# Mutating an antibody against the RimM PRC barrel

Our starting design is an antibody Fv, with a heavy chain (HC) and a light chain (LC), set against the PRC barrel domain of ribosome maturation factor RimM from Bartonella henselae.

Starting design: VH: EVQLVESGGGLVQPGGSLRLSCAASEINIGKYQMRWVRQAPGKGLEWVSDILTDRYTNYADSVKGRFSISRDNSKNTMYLQMSDLRAEDTAVYYCARLIVGKYYPKDVWGQGTTVTVSS VL: DIQMTQSPASLSASVGDRVTISCQASQDIGYNLNWYQHKPGRAPKLLIFDADNLETGVPSRFSGSGSGTHFTLTISSLQPEDIATYYCLQNYENPRTFGGGTKVEIK

Target: EDEFYQVDLIGLRVQDCTGRILGEVSGLFNFGAGDLLEMRLNTGKTVLIPFSKAAVLEVCIASGFLVVDPVAAG

Predicted complex (target, then binder):
Amino acid sequence: EDEFYQVDLIGLRVQDCTGRILGEVSGLFNFGAGDLLEMRLNTGKTVLIPFSKAAVLEVCIASGFLVVDPVAAG
Amino acid sequence: EVQLVESGGGLVQPGGSLRLSCAASEINIGKYQMRWVRQAPGKGLEWVSDILTDRYTNYADSVKGRFSISRDNSKNTMYLQMSDLRAEDTAVYYCARLIVGKYYPKDVWGQGTTVTVSS
Amino acid sequence: DIQMTQSPASLSASVGDRVTISCQASQDIGYNLNWYQHKPGRAPKLLIFDADNLETGVPSRFSGSGSGTHFTLTISSLQPEDIATYYCLQNYENPRTFGGGTKVEIK
């Protein structure tokens, strides 16, 4: 269940809708209020973004990336 | 083997229109970010447009408003509709699926189709 | 737009020589730098992606390094089949931009 989901997401590149590379997925967590994606930025820092329809616009596993809205992701 | 084949190039007068096609085999073109890249004579490579997903398309400023990228997933074909063509649009046009990440599909390029804009 | 400055514009070296090509971005692009080999009449060929990852099937004499704004492509022992023009590409944001190219020839 969650194993399939995590394996498919970790390592995906994170792009915005203009094609800018923001980072890559480094983890998936749930602290009781919904799923969070951990994203490692190009700088090496990590951030958590909501794994919600508002923040994660497209999941393109075959192509190796997600499309996020950086404003909604925070 | 994965292949991309461009077609539709030719000689056109300034202000004219052409539609380029990129036919794909052995990949489902609708699953991938696809791009058009061109090379003018004696110049380097230049990104033109991409289709990130069916919802999100992007263009270089030099072609914005004149070029339109699209794809027909049932024909496994991507298109570049070019309008109001100018001399500076003269180039070999490549379609490509460019690598996004370490663990994902290899870079694939077509062999190119030539567009010449001349009076 | 991110400008990519590539040097040298051309070079000539002997078989077996170590060749180094540099590429400088006008702003920080992290690791988002790819290297391409382009031979006349052929499609461009990816050599290195994300600064230092060797593409499948590319000989191990090719390597890349760098991050931020300064990147290099190295051919540790130049071979006759390496005659081509080499391009860097910033793959960080649109418009994706290429360097001006480095033409490599054998003496």

Numbering runs sequentially along each chain, not by an antibody scheme, and residues without HC or LC belong to the target. Every structure and outcome here is a computational prediction about the interface, not a measurement.

The first two HC loops lie across A62, S63, F65, V67 and C17, while the third, CDR-H3, reaches L12 and R13. The LC follows the loop from T18 to I21. Three salt bridges join the partners: HC R55 with E58, LC D50 with R13, and LC E93 with R20. Each round mutates the best design so far, the parent.

## Round 1: HC R55S + Y56L + Y104D

HC R55 pairs with E58, HC Y56 rests on C17 and V67, and HC Y104 meets L12, S63 and G64. What if all three shrink?

Result: The set is predicted to be very harmful, and no reliable pose emerges. Giving up a salt bridge and two aromatic surfaces probably costs too much.

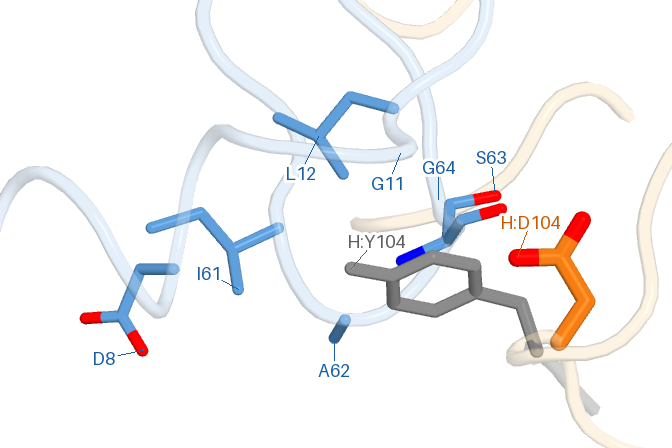
HC Y104D is overlaid on the parent's pose near L12, S63 and G64, with the old side chain gray, the new orange and the target blue. In every panel, a dashed line is a polar contact in that particular model; the discussion ignores those that don't recur across predictions.

## Round 2: HC I99V + K102R + LC Y92L

HC I99 has no steady contact, HC K102 grazes R13, and LC Y92 lies against R20 and I21. How do valine, arginine and leucine compare?

Result: Predicted affinity increases, and this becomes the parent. HC R102 forms a salt bridge with E24, LC L92 retains a backbone hydrogen bond with I21, and the CDR-H3 backbone gains bonds to S63. Arginine's long reach plausibly helps, though no mutation is tested alone.

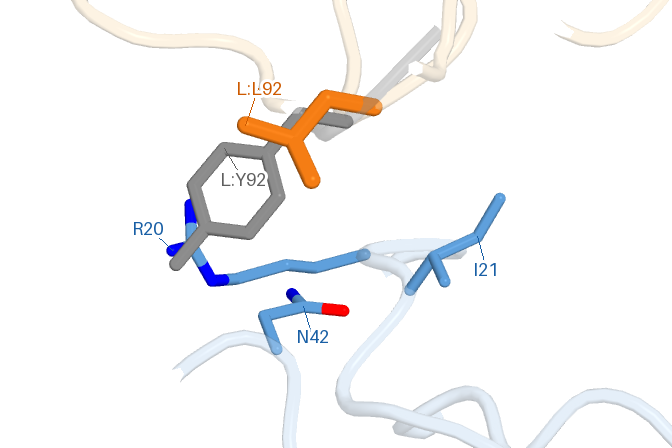
LC Y92L is shown beside R20, I21 and N42.

## Round 3: HC L52W + Y56F

HC L52 nestles among C17, G19, F65 and V67, sharing C17 and V67 with HC Y56. What comes of enlarging the leucine and removing the tyrosine's hydroxyl?

Result: The pair is predicted to destabilize the complex. The phenylalanine adds L57 and E58, but the tryptophan keeps only F65, perhaps because its rigid ring fits poorly.

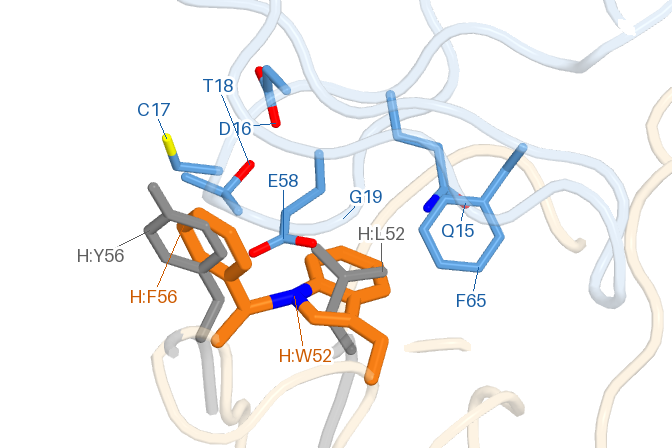
HC L52W + Y56F appear with C17, E58 and F65.

## Round 4: HC K31R + LC D50G + L92Y

HC K31 touches A62, LC D50 pairs with R13, and LC L92 holds I21. What happens with arginine, glycine and the original tyrosine?

Result: Predicted affinity decreases sharply, and the binder cannot be placed with confidence. Glycine cannot balance R13's charge, making it a likely contributor.

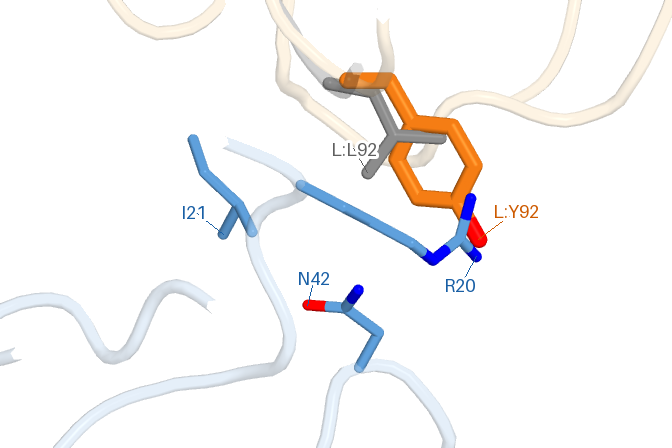
LC L92Y is overlaid on the parent's pose near R20 and I21.

## Round 5: HC L52F + N58L + G101N

HC L52 meets the patch around F65, HC N58 touches T18, and HC G101 skims G11, R13 and G64. How does the site take larger residues?

Result: They are predicted to be strongly deleterious. HC L58 still touches T18, but HC N101 has no steady partner and HC F52 trades its hydrophobic patch for Q15. Again, a ring seems ill suited there.

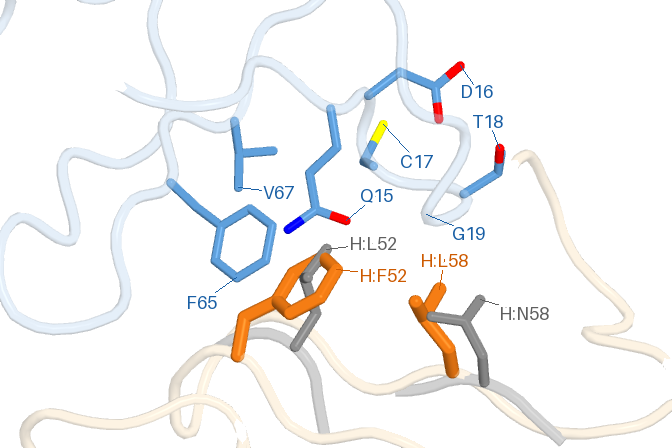
HC L52F + N58L are drawn with Q15, T18 and F65.

## Round 6: HC Q33D + LC E93D

HC Q33 leans on F65 and bonds through its backbone to S63, while LC E93 pairs with R20. Can aspartate serve in both places?

Result: The change is predicted to be very harmful, leaving the pose uncertain. A charge beside hydrophobic F65 may be costly, and the shorter acid may miss R20.

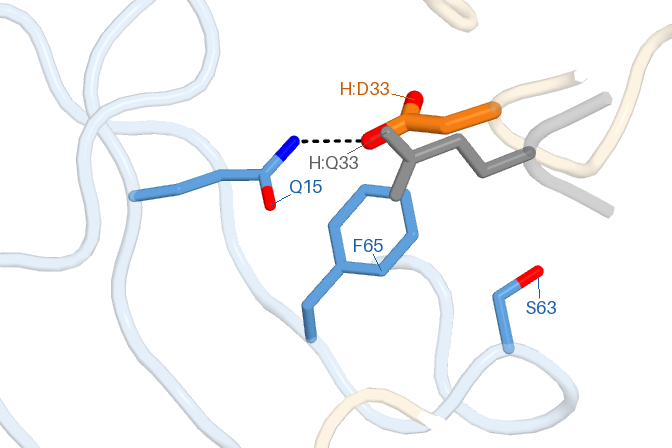
HC Q33D is shown with Q15, S63 and F65.

## Round 7: HC R102L + LC N94S

HC R102 pairs with E24, and LC N94 bonds to the T18 backbone. What do leucine and serine do?

Result: Predicted affinity decreases. Serine preserves the hydrogen bond, whereas leucine only brushes E24, so the lost salt bridge is the likelier cause.

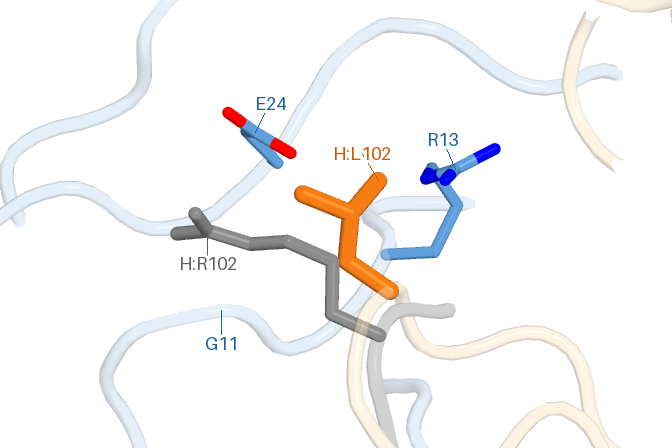
HC R102L appears beside G11, R13 and E24.

## Round 8: HC T53E + LC N91F

HC T53 sits against E58 and F65, and LC N91 just reaches I21. What if we add an acid and a ring?

Result: They are predicted to destabilize the complex greatly, with no dependable pose. Glutamate may repel E58, and phenylalanine may crowd its neighbours.

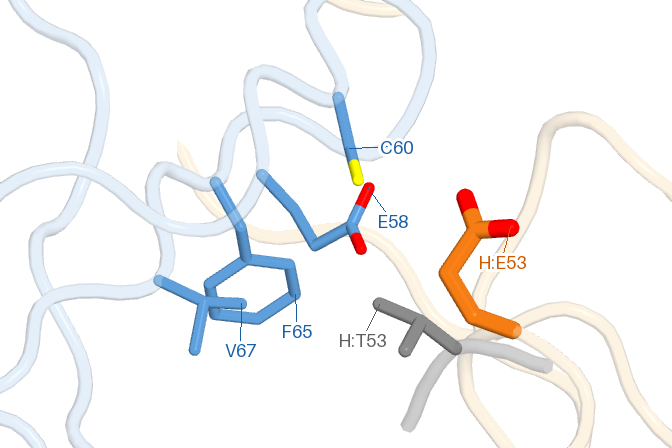
HC T53E is drawn with E58, C60 and F65.

## Round 9: HC Y56R + R102Y

HC Y56 covers C17 and V67, and HC R102 pairs with E24. Can they trade side chains?

Result: Predicted affinity decreases steeply, and the pose is unresolved. The swap presumably puts charge on a hydrophobic patch while depriving E24 of its partner.

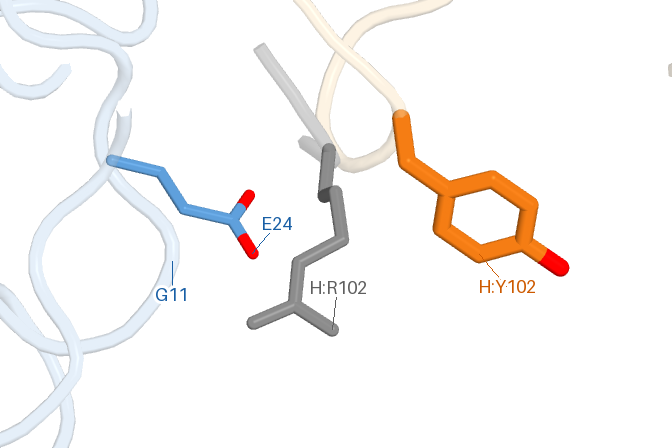
HC R102Y is overlaid on the parent's pose near G11 and E24.

## Round 10: HC D54E + LC L92Y + E93G

HC D54 has no steady contact, LC L92 holds I21, and LC E93 pairs with R20. How do glutamate, tyrosine and glycine fare?

Result: The trio is predicted to be highly deleterious. The tyrosine hydrogen-bonds to R20, but that apparently cannot replace the salt bridge and packing that glycine gives up.

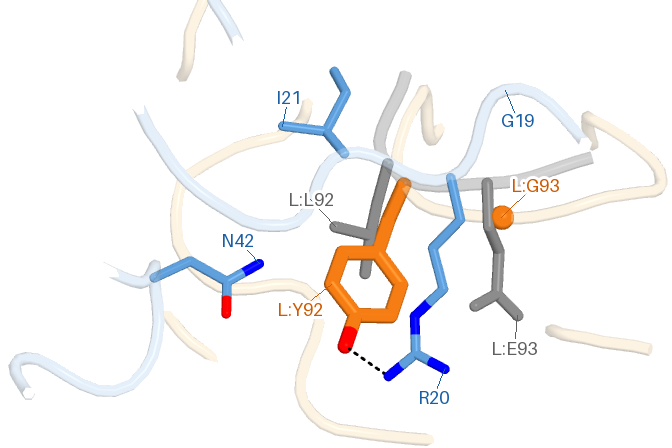
LC L92Y + E93G are shown with R20 and I21.

## Round 11: LC N91V + E93Q

LC N91 grazes I21, and LC E93 offsets R20's charge. What about valine and a neutral amide?

Result: The pair is predicted to be harmful. Valine adds no contact, and glutamine hydrogen-bonds to R20 without a salt bridge. Charge itself seems to matter, although HC contacts with F65 and S63 also slip.

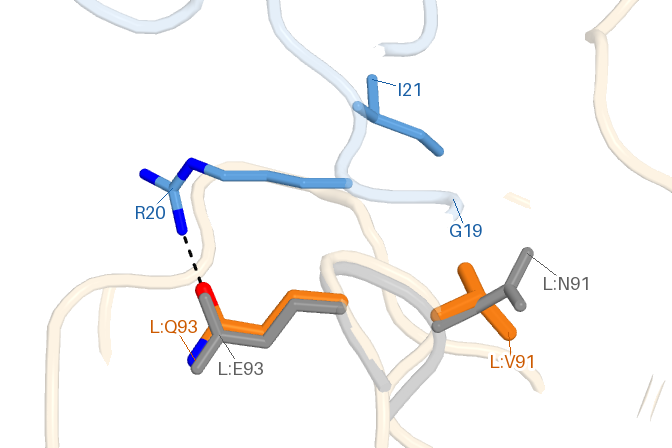
LC N91V + E93Q appear beside G19, R20 and I21.

## Round 12: HC Y103D + LC N94D

HC Y103 has no steady partner, while LC N94 bonds to the T18 backbone. What follows if both become aspartate?

Result: Predicted affinity decreases greatly, and no trustworthy pose remains. One possible reason is that aspartate, unlike asparagine or serine, cannot donate a hydrogen bond to a backbone carbonyl.

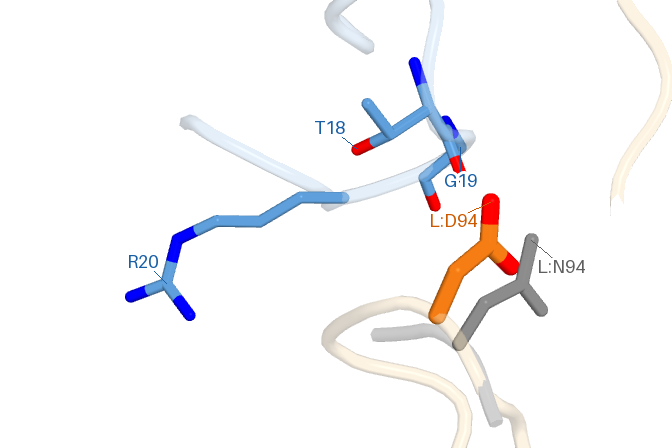
LC N94D is overlaid on the parent's pose near T18, G19 and R20.

## Round 13: HC Y56R + N58R + LC D50E

HC Y56 and HC N58 cover C17, V67 and T18, and LC D50 pairs with R13. Do longer, charged residues suit these spots?

Result: They are predicted to be severely destabilizing, and the placement is unreliable. Two arginines close to HC R55 may crowd and repel one another.

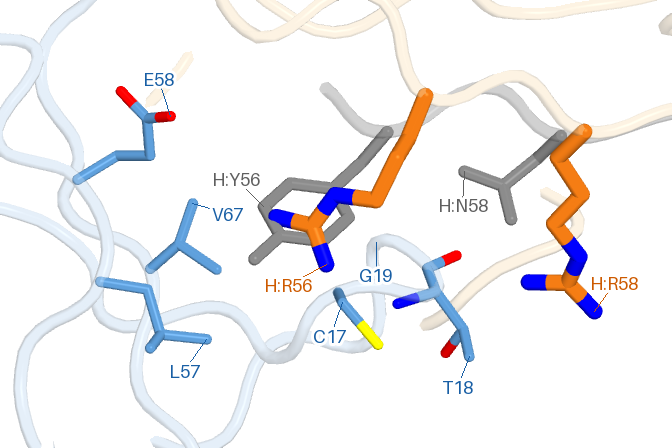
HC Y56R + N58R are overlaid on the parent's pose near C17, T18 and V67.

## Round 14: HC V100A + G101H

HC V100 lies against R13 and F65, while HC G101 skims G11, R13 and G64. What if bulk moves from one to the other?

Result: The pair is predicted to stabilize the complex and is carried forward. Alanine loses F65, but histidine settles against G11, L12 and G64 and bonds to the I10 backbone. Its neighbours also gain G11, suggesting a better seated loop.

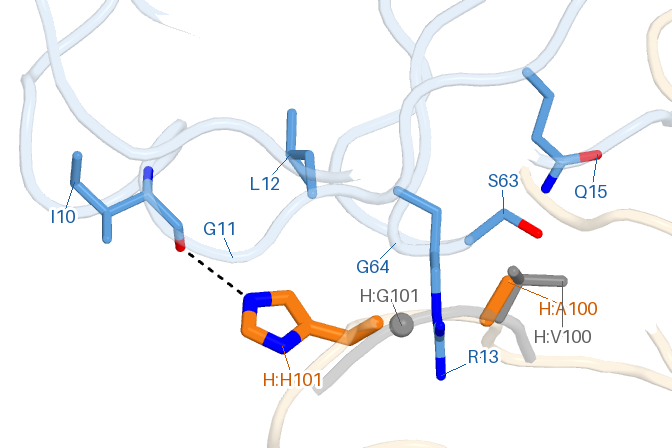
HC V100A + G101H are drawn with I10, G11, R13 and G64.

## Round 15: HC Q33F + R55H + H101Y

HC Q33 leans on F65, HC R55 now only grazes E58, and HC H101 bonds to the I10 backbone. How do three new rings do?

Result: The combination is predicted to be very harmful. The phenylalanine and tyrosine pack broadly, but HC H55 has no steady partner and its loop loses contacts with G19, F65 and V67. The contacts do not explain so large a drop.

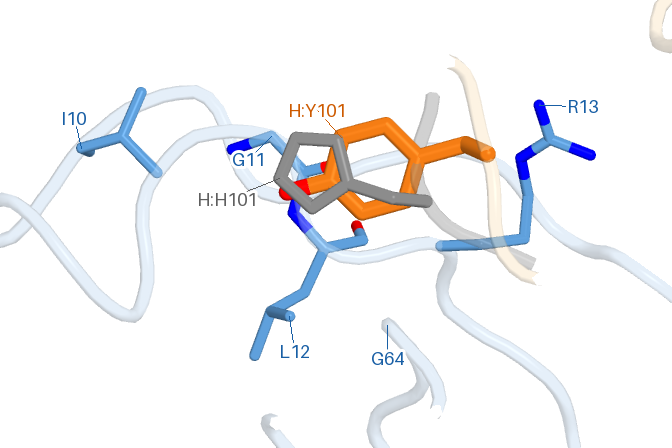
HC H101Y is shown with G11, L12, R13 and G64.

## Round 16: HC A100V + LC N32V

HC A100 contacts R13 and S63, and LC N32 brushes R13, I21 and N42. What does valine bring to each?

Result: The pair is predicted to be beneficial and becomes the parent. The restored HC V100 regains F65, HC Q33 bonds to Q15, and LC V32 only brushes I21. Recovered hydrophobic packing is a plausible cause, which suggests that histidine drove the gain in round 14.

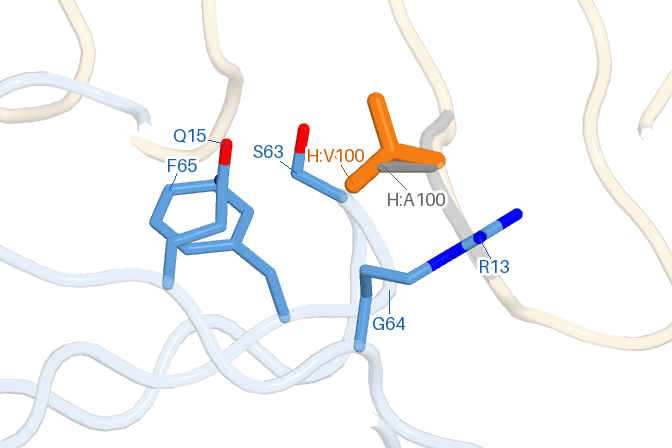
HC A100V appears beside R13, S63 and F65.

## Round 17: HC R55N + L98I

In this parent HC R55 pairs with E58, and the HC L98 backbone bonds to S63. Can asparagine and isoleucine stand in?

Result: Predicted affinity decreases sharply. Isoleucine keeps the backbone bond, but asparagine loses E58. A new hydrogen bond from HC T53 to E58 seems a poor substitute for the salt bridge.

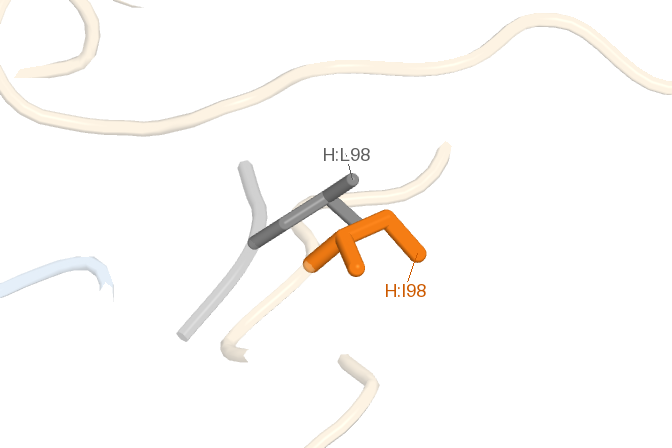
HC L98I is shown with no target residue close enough to draw.

## What the target wants

The best design comes from round 16. It carries HC I99V + G101H + K102R + LC N32V + Y92L, has a confidently modelled interface, and is predicted to bind far better than the start.

Final design: VH: EVQLVESGGGLVQPGGSLRLSCAASEINIGKYQMRWVRQAPGKGLEWVSDILTDRYTNYADSVKGRFSISRDNSKNTMYLQMSDLRAEDTAVYYCARLVVHRYYPKDVWGQGTTVTVSS VL: DIQMTQSPASLSASVGDRVTISCQASQDIGYVLNWYQHKPGRAPKLLIFDADNLETGVPSRFSGSGSGTHFTLTISSLQPEDIATYYCLQNLENPRTFGGGTKVEIK

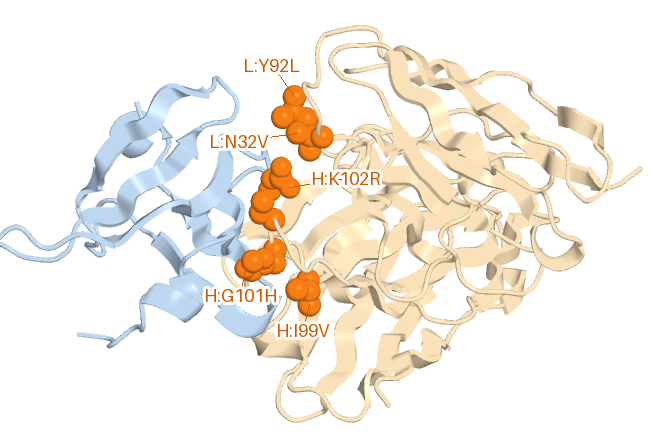
The final complex shows the target pale blue, the binder pale orange and the side chains that differ from the start as orange spheres.

Because mutations come in groups, preferences at single positions are inferences. The predictions favor matched charges: arginines at HC 55 and HC 102 for E58 and E24, aspartate at LC 50 for R13, and glutamate at LC 93 for R20.

Around C17, F65 and V67, they favor glutamine at HC 33, leucine at HC 52, threonine at HC 53, tyrosine at HC 56 and valine at HC 100. Exposed target backbone suits hydrogen-bond donors, such as histidine at HC 101 and asparagine at LC 94.

They disfavor removing the paired charges, putting rings at HC 52 or arginine at HC 56, and adding acids beside F65, E58 or T18.